Client: My starting point is a small three-helix binder, 81 residues long, posed against the bacterial EndoU nuclease domain-containing protein from Aurantimicrobium. How does it sit?
Target: MGCPHVEIGATPAVDALLNLARMVFESFAHVPVTEELLRHVWEGEDDINKGGHRFGLGRVRKTEFPEEWTQEDVQRALAETLKSPQVISGRKAPYFCDREVNGVVVRVVLKEGISGLQMHAAYPLCGQGVYRNDPGGKVALPLDLYIWEE
Starting design: DMVVKTLRRLGKTMEIQYKVNKRKAIREGKSIEHIEEIDRLFREFAAKVIQAINTKSKKEQERLILEIVRIGYELKRVMAQ

Consultant: Two of its helices make the interface. On helix 1, binder T6, L7 and L10 meet a nonpolar patch that includes target L17, L20 and A21. Binder T13 and I16 reach target F28, R9 and K12 hydrogen-bond to the target backbone at P85 and G90, and R23 pairs with target E112. On helix 3, binder I65, L66, V69, Y73 and K76 run along target A13, A16, L20 and M23. Every structure here is modelled, and every change in binding is a computer model's judgment of a predicted interface; nothing is measured.

Client: Start with T6→I on helix 1 and L66→E on helix 3. What does that pair do?

Consultant: This candidate is predicted to be harmless, no better and no worse, so the starting design remains the incumbent. I6 keeps target L17 and adds L18, while E66 loses most of L66's contact with target A13. Perhaps the nonpolar gain offsets placing a charge beside an alanine, but the pair can't be separated.

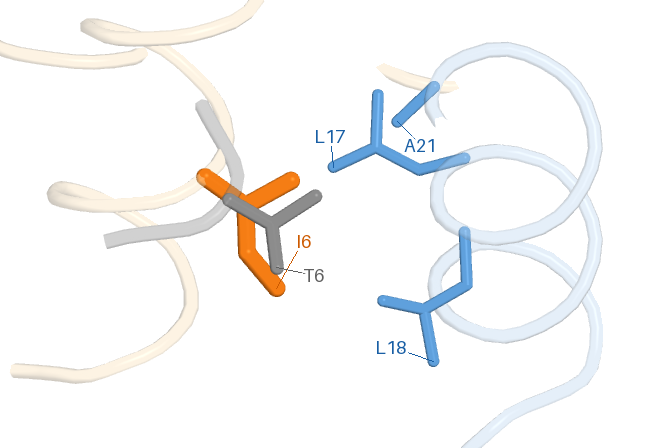
T6→I, with the old side chain in gray, the new one in orange and target residues L17, L18 and A21 in blue. Each close-up shows one of several predicted models, with close polar atoms joined by dashes; the text follows the consensus of the predictions, so the two can differ.

Client: Next, I16→T and K19→P on helix 1, with F45→L on helix 2?

Consultant: Together they are computed to be strongly unfavorable, and the incumbent stays. In the incumbent, I16 packs against target F28 and Y95, K19 hydrogen-bonds to the backbone of target R91, and F45 only grazes target L20. The model can't place this candidate reliably, so no new contacts can be read. Proline is known to disrupt helices, which may contribute.

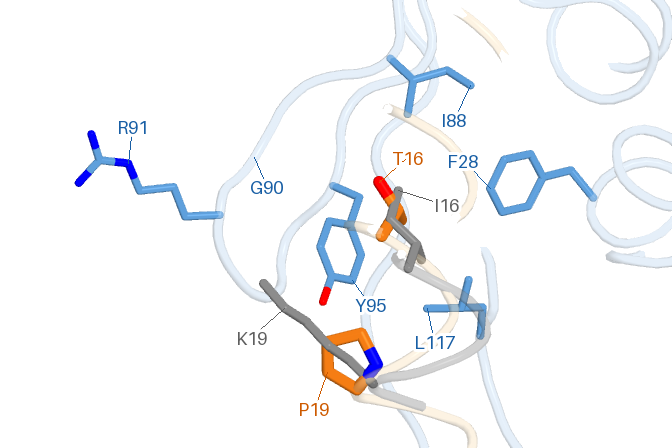
I16→T and K19→P, with the variant laid onto the earlier design's pose, near target F28, I88, G90, R91, Y95 and L117.

Client: What about R23→S on helix 1 with G72→N on helix 3?

Consultant: Harmless, by prediction: the candidate ties with the incumbent and isn't adopted. S23 gives up the salt bridge to target E112, being uncharged and short. N72 gains packing on target L20, but neighboring Y73 loses L20 and M23. The lost salt bridge carries no visible cost here, though N72 could be masking one.

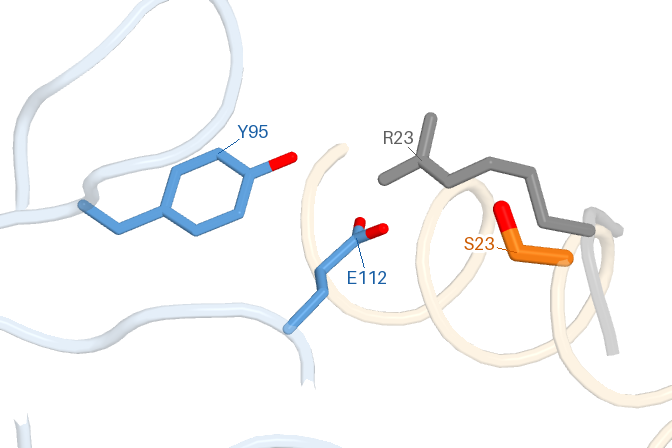
R23→S beside target Y95 and E112.

Client: Then R9→K on helix 1 and K76→M on helix 3?

Consultant: That pair is predicted to be helpful, and it becomes the new incumbent. K9 keeps R9's packing on target F25 and its hydrogen bond to the P85 backbone. M76 still packs on target M23 and V24, where an uncharged side chain plausibly suits the nonpolar surroundings better than lysine. The contacts alone don't explain the gain, and neither mutation is tested singly.

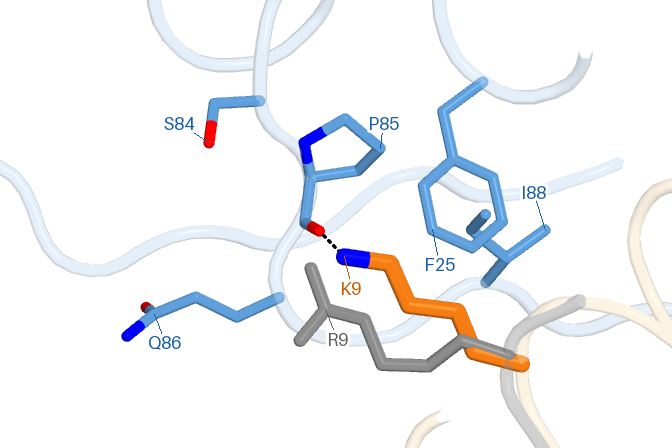
R9→K with target F25, S84, P85, Q86 and I88.

Client: With K9 and M76 in place, try T6→Y and Q17→L, both on helix 1.

Consultant: Computed to be favorable, so both carry forward. Y6 exchanges T6's contact with target L17 for L18, A21 and F25, likely because a large aromatic ring covers more nonpolar surface than threonine. L17 gives up a hydrogen bond to target S27 but still packs on it. Binder K5 also gains a salt bridge with target E150. How much each mutation contributes is open.

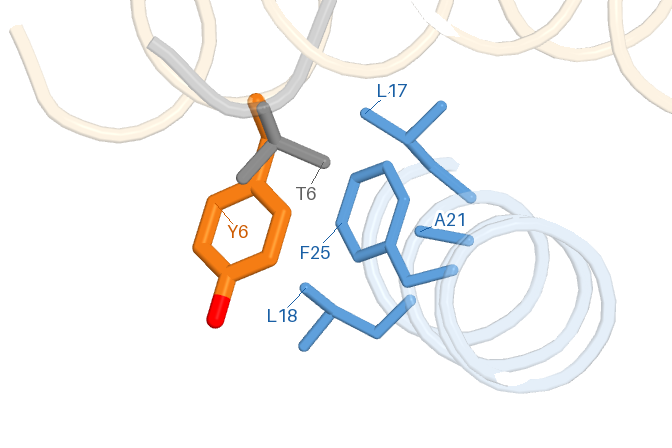
T6→Y with target L17, L18, A21 and F25.

Client: Could the new tyrosine go further, as Y6→W, alongside L7→F and K24→E?

Consultant: This candidate is predicted to be very harmful, and the incumbent holds. Yet W6 touches the same target residues as Y6, namely L18, A21 and F25, and F7 still packs on target L17. E24 even gains a hydrogen bond to the G116 backbone, where K24 only brushes target I114 and S115. The contacts don't explain the drop, and any of the three could be responsible.

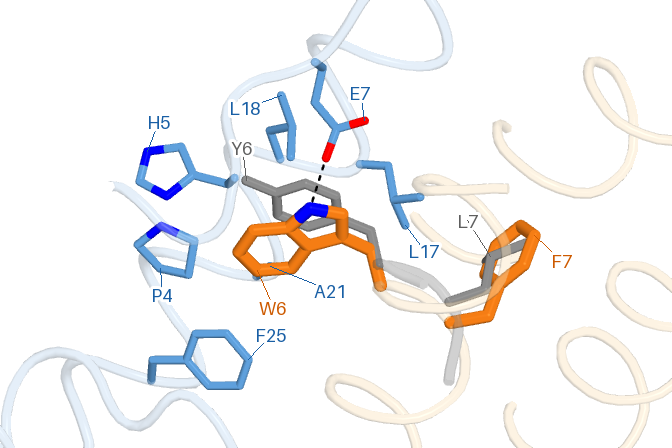
Y6→W and L7→F with target P4, H5, E7, L17, L18, A21 and F25.

Client: Now T13→A on helix 1, plus E62→D and Y73→M on helix 3?

Consultant: All three are kept, because together they are predicted to be helpful. A13 retains target F25 and F28 but drops V24 and I88. D62 loses a hydrogen bond to target T11 and keeps A13. M73 gives up a hydrogen bond to the L20 backbone, keeps L20 and M23, and adds N19. Nearby, Y6 regains target L17, I16 reaches L117 and L17 reaches V24. A smaller residue at 13 may let its neighbors settle closer, though the credit is shared.

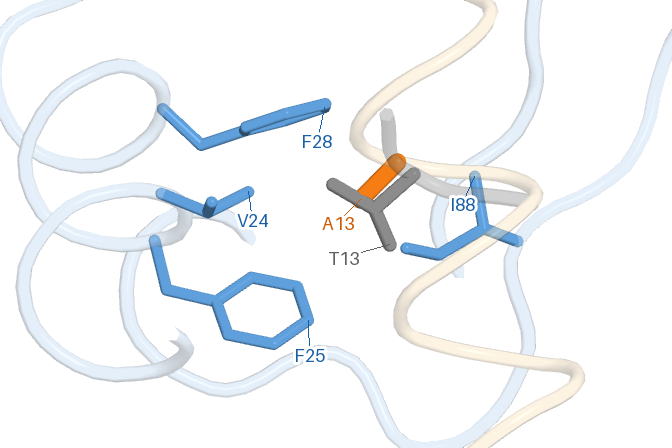
T13→A with target V24, F25, F28 and I88.

Client: Against that incumbent, what do Y6→F and L7→I do?

Consultant: No real change: the pair is computed to be harmless, and the incumbent remains. F6 keeps target L17, L18 and A21 but loses V6, while I7 merely skims L17. The ring seems to matter more at position 6 than tyrosine's hydroxyl, as far as a paired test can show.

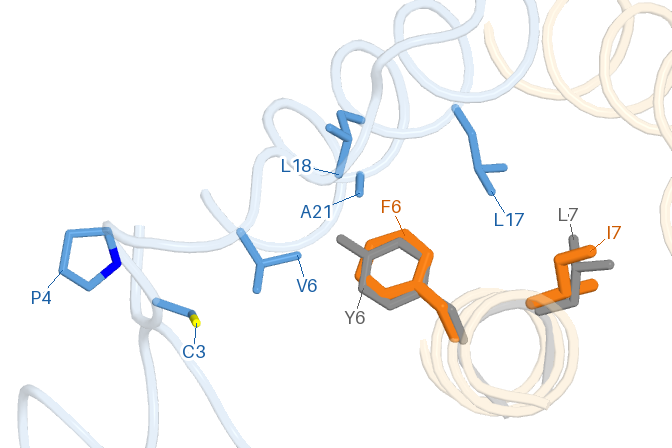
Y6→F and L7→I with target C3, P4, V6, L17, L18 and A21.

Client: And L10→V, K12→N and R27→Q, all on helix 1?

Consultant: Unfavorable, as computed, so none is adopted. L10 packs on target L17, L20, A21 and V24; the smaller V10 keeps only A21, which probably costs nonpolar contact. N12 still packs on target I88 but moves its hydrogen bond from the G90 backbone to that of I88. Q27 loses R27's hydrogen bond to the I114 backbone. The blame can't be divided among them.

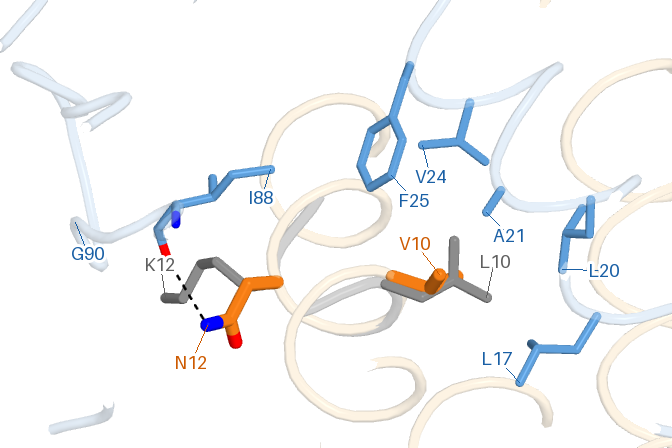
L10→V and K12→N with target L17, L20, A21, V24, F25, I88 and G90.

Client: Position 13 is now alanine. What if it becomes A13→F, with M14→I beside it?

Consultant: The prediction is very harmful, and A13 and M14 stay. F13 actually touches more of the target, adding V24, P85 and I88 to F25 while losing F28, and I14 gains V24. Meanwhile K9 loses its packing on target F25 and I88, and I16 loses L117. The likely reading is that a bulky ring at 13 crowds out its neighbors.

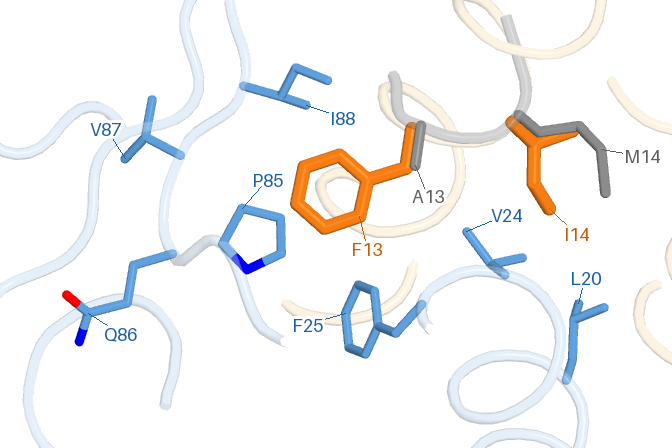
A13→F and M14→I with target L20, V24, F25, P85, Q86, V87 and I88.

Client: Would a flexible side chain do better there: A13→M, together with L17→F?

Consultant: This candidate too is computed to be strongly unfavorable; the incumbent is unchanged. M13 keeps target F25 and F28 and adds I88. F17, however, holds only S27, losing V24 and F28, and Y6 lets go of target L17 and A21. Added bulk may again be the problem, at either position or both.

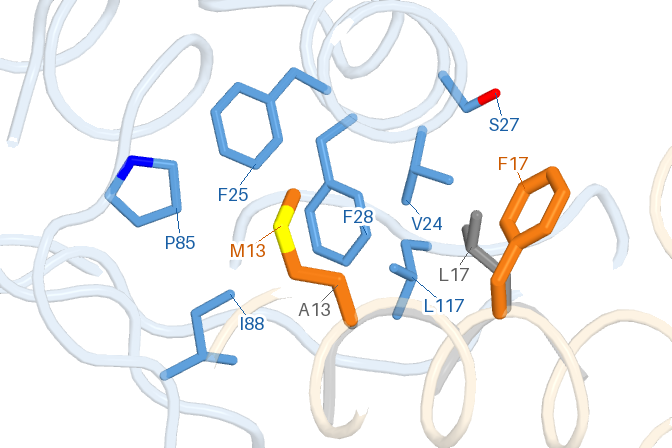
A13→M and L17→F with target V24, F25, S27, F28, P85, I88 and L117.

Client: What of a charged residue, A13→K, with K19→Y further along helix 1?

Consultant: Very harmful, by prediction, so neither is taken up. K13 packs on target V24, F25, F28, P85 and I88, but K9 loses F25, I88 and its hydrogen bond to the P85 backbone. Y19 gives up K19's hydrogen bond to the R91 backbone. A new salt bridge between binder E15 and target R91 doesn't rescue the candidate. Two nearby positive charges, K9 and K13, may repel each other.

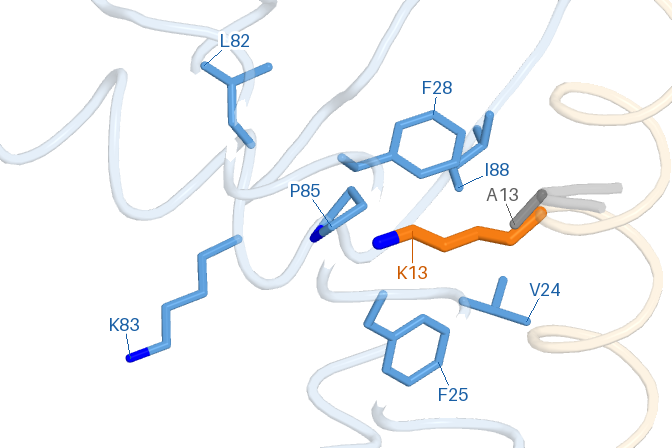
A13→K with target V24, F25, F28, L82, K83, P85 and I88.

Client: Then E15→N on helix 1 and K58→R on helix 3?

Consultant: The pair is predicted to be harmless, matching the incumbent without replacing it. Both positions sit at the margin: E15 and N15 each only brush target R91, and R58 lightly touches T11 and V14 where K58 has no lasting partner. K12 swaps its hydrogen bond to the G90 backbone for a salt bridge with target E149. Such slight contacts plausibly leave little to gain or lose.

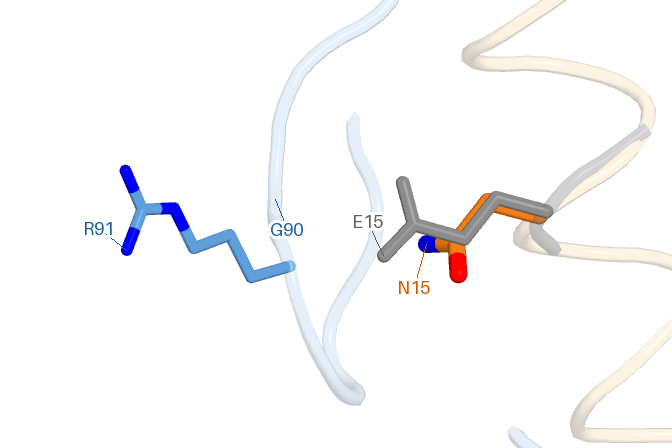
E15→N with target G90 and R91.

Client: How about R8→K on helix 1 and G72→L on helix 3?

Consultant: Computed to be unfavorable; the incumbent keeps R8 and G72. K8 loses R8's faint touch on target E150. L72 newly packs on target L20 and V24, yet L10 loses L20, and M73 loses N19 and M23. Leucine's size may displace those neighbors, so its added contacts come at a price.

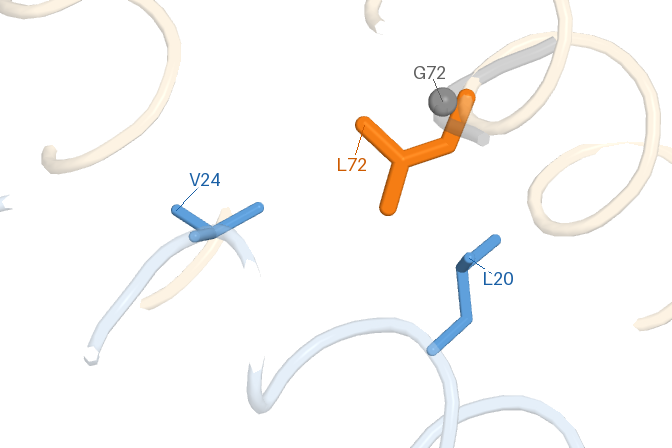
G72→L with target L20 and V24.

Client: Would aromatics help in the core, with L10→F on helix 1 and I65→W on helix 3?

Consultant: They are predicted to be harmful as a pair, and the incumbent stands. Both new residues keep their predecessors' contacts: F10 with target L17, L20, A21 and V24, W65 with A13 and L17. The losses fall nearby, as L7 drops target L17, D62 drops A13 and V69 drops L20. Extra bulk disturbing the packing is a reasonable inference.

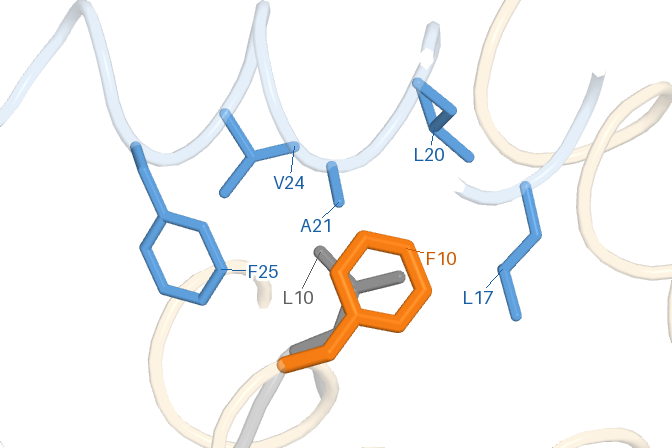
L10→F with target L17, L20, A21, V24 and F25.

Client: Consider three on helix 3: L66→M, M73→L and M76→D.

Consultant: Unfavorable, according to the model, so all three are set aside. M66 adds target A16 to A13, but L73 loses N19, D76 loses V24 and V69 loses L17. A charged aspartate is probably a poor match for nonpolar M23 and V24 on the target, though the trio doesn't isolate it.

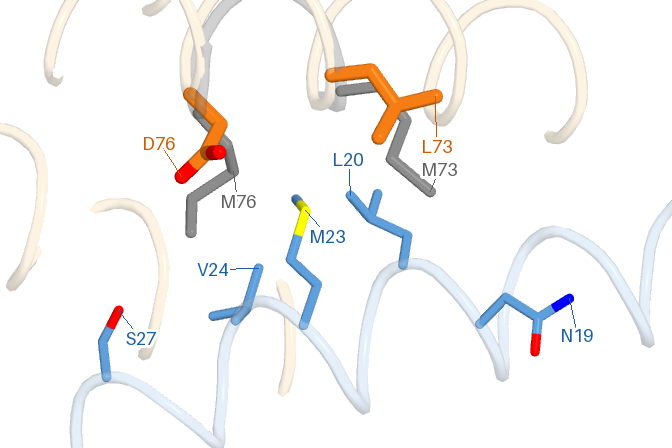
M73→L and M76→D with target N19, L20, M23, V24 and S27.

Client: What about the milder swaps K19→R and V69→L?

Consultant: Even these are computed to be unfavorable together, and the incumbent is retained. R19 loses the hydrogen bond to the R91 backbone and only grazes target R91, Y95 and E112. L69 keeps target A16 and L20 but loses L17, while M73 lets go of N19 and L20. The larger leucine may shift helix 3's packing, but the lost hydrogen bond could matter as much.

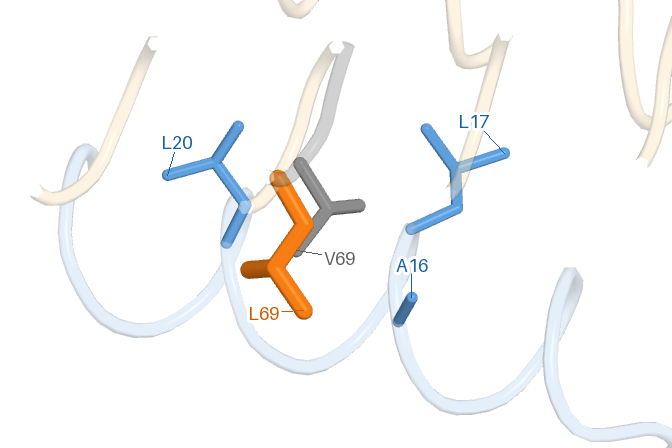
V69→L with target A16, L17 and L20.

Client: And K24→M on helix 1 with I68→V on helix 3?

Consultant: Very harmful, the model predicts, so K24 and I68 remain. That is hard to explain: K24 only brushes target S115, and I68 only brushes L20. The model finds no dependable placement for the candidate, which leaves no new contacts to interpret.

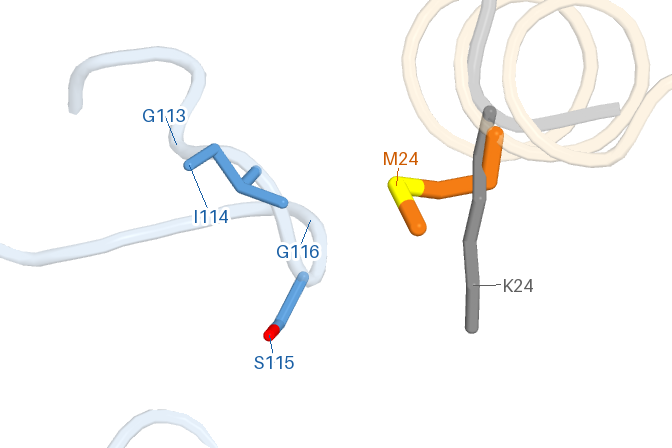
K24→M, with the variant laid onto the earlier design's pose, near target G113, I114, S115 and G116.

Client: Try L10→W on helix 1 with L66→M on helix 3.

Consultant: Strongly unfavorable, as computed, and the incumbent is untouched. W10 keeps target L17 and A21 and gains F25, but loses L20 and V24. Y6 also loses L17 and A21, while M66 adds A16. Tryptophan is probably too large for leucine's place.

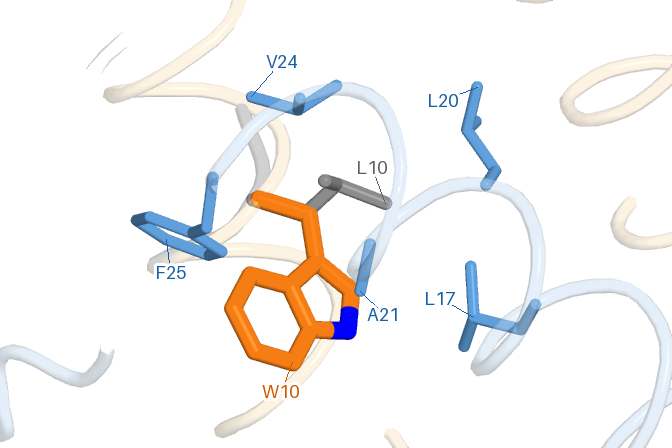
L10→W with target L17, L20, A21, V24 and F25.

Client: Which design comes out best overall, and what does it carry?

Consultant: The incumbent after T13→A, E62→D and Y73→M. Relative to the start it also has R9→K, K76→M, T6→Y and Q17→L, and it is predicted to be far better than the starting design.
Final design: DMVVKYLRKLGKAMEILYKVNKRKAIREGKSIEHIEEIDRLFREFAAKVIQAINTKSKKEQDRLILEIVRIGMELMRVMAQ

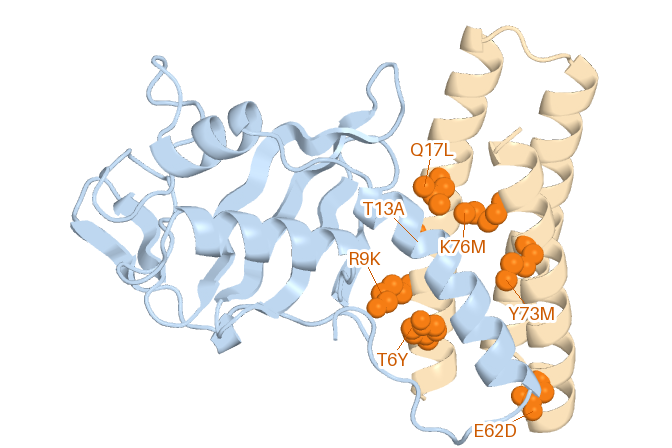
The whole final complex, with the target in pale blue, the binder in pale orange and the side chains that differ from the start as orange spheres.

Client: So what does this target want from a binder?

Consultant: The predictions favor a nonpolar face on helix 1, edged with groups that reach the target backbone. At position 6, an aromatic ring suits target L17, L18 and A21; phenylalanine ties with tyrosine, while tryptophan appears only in a failing trio. Position 10 favors leucine, since valine, phenylalanine and tryptophan all sit in worse candidates. Position 13 favors small alanine: phenylalanine, methionine and lysine each come with a large predicted loss, always alongside another mutation. Position 17 favors leucine, facing target V24, S27 and F28.

Lysines at 9, 12 and 19 hydrogen-bond to the backbone of target P85, G90 and R91. Keeping K19 looks prudent, as proline, tyrosine and arginine all occur in losing candidates. R23's salt bridge to target E112 seems dispensable, with the caveat that its only test is paired.

Helix 3 favors nonpolar I65, V69, M73 and M76 against target A13, A16, L17, L20 and M23. Avoid a negative charge at 76, and avoid judging a mutation by its own new contacts: at 13 and 72, larger side chains touch more of the target while their neighbors lose hold. Because every mutation is tested in company, these remain leanings rather than rules.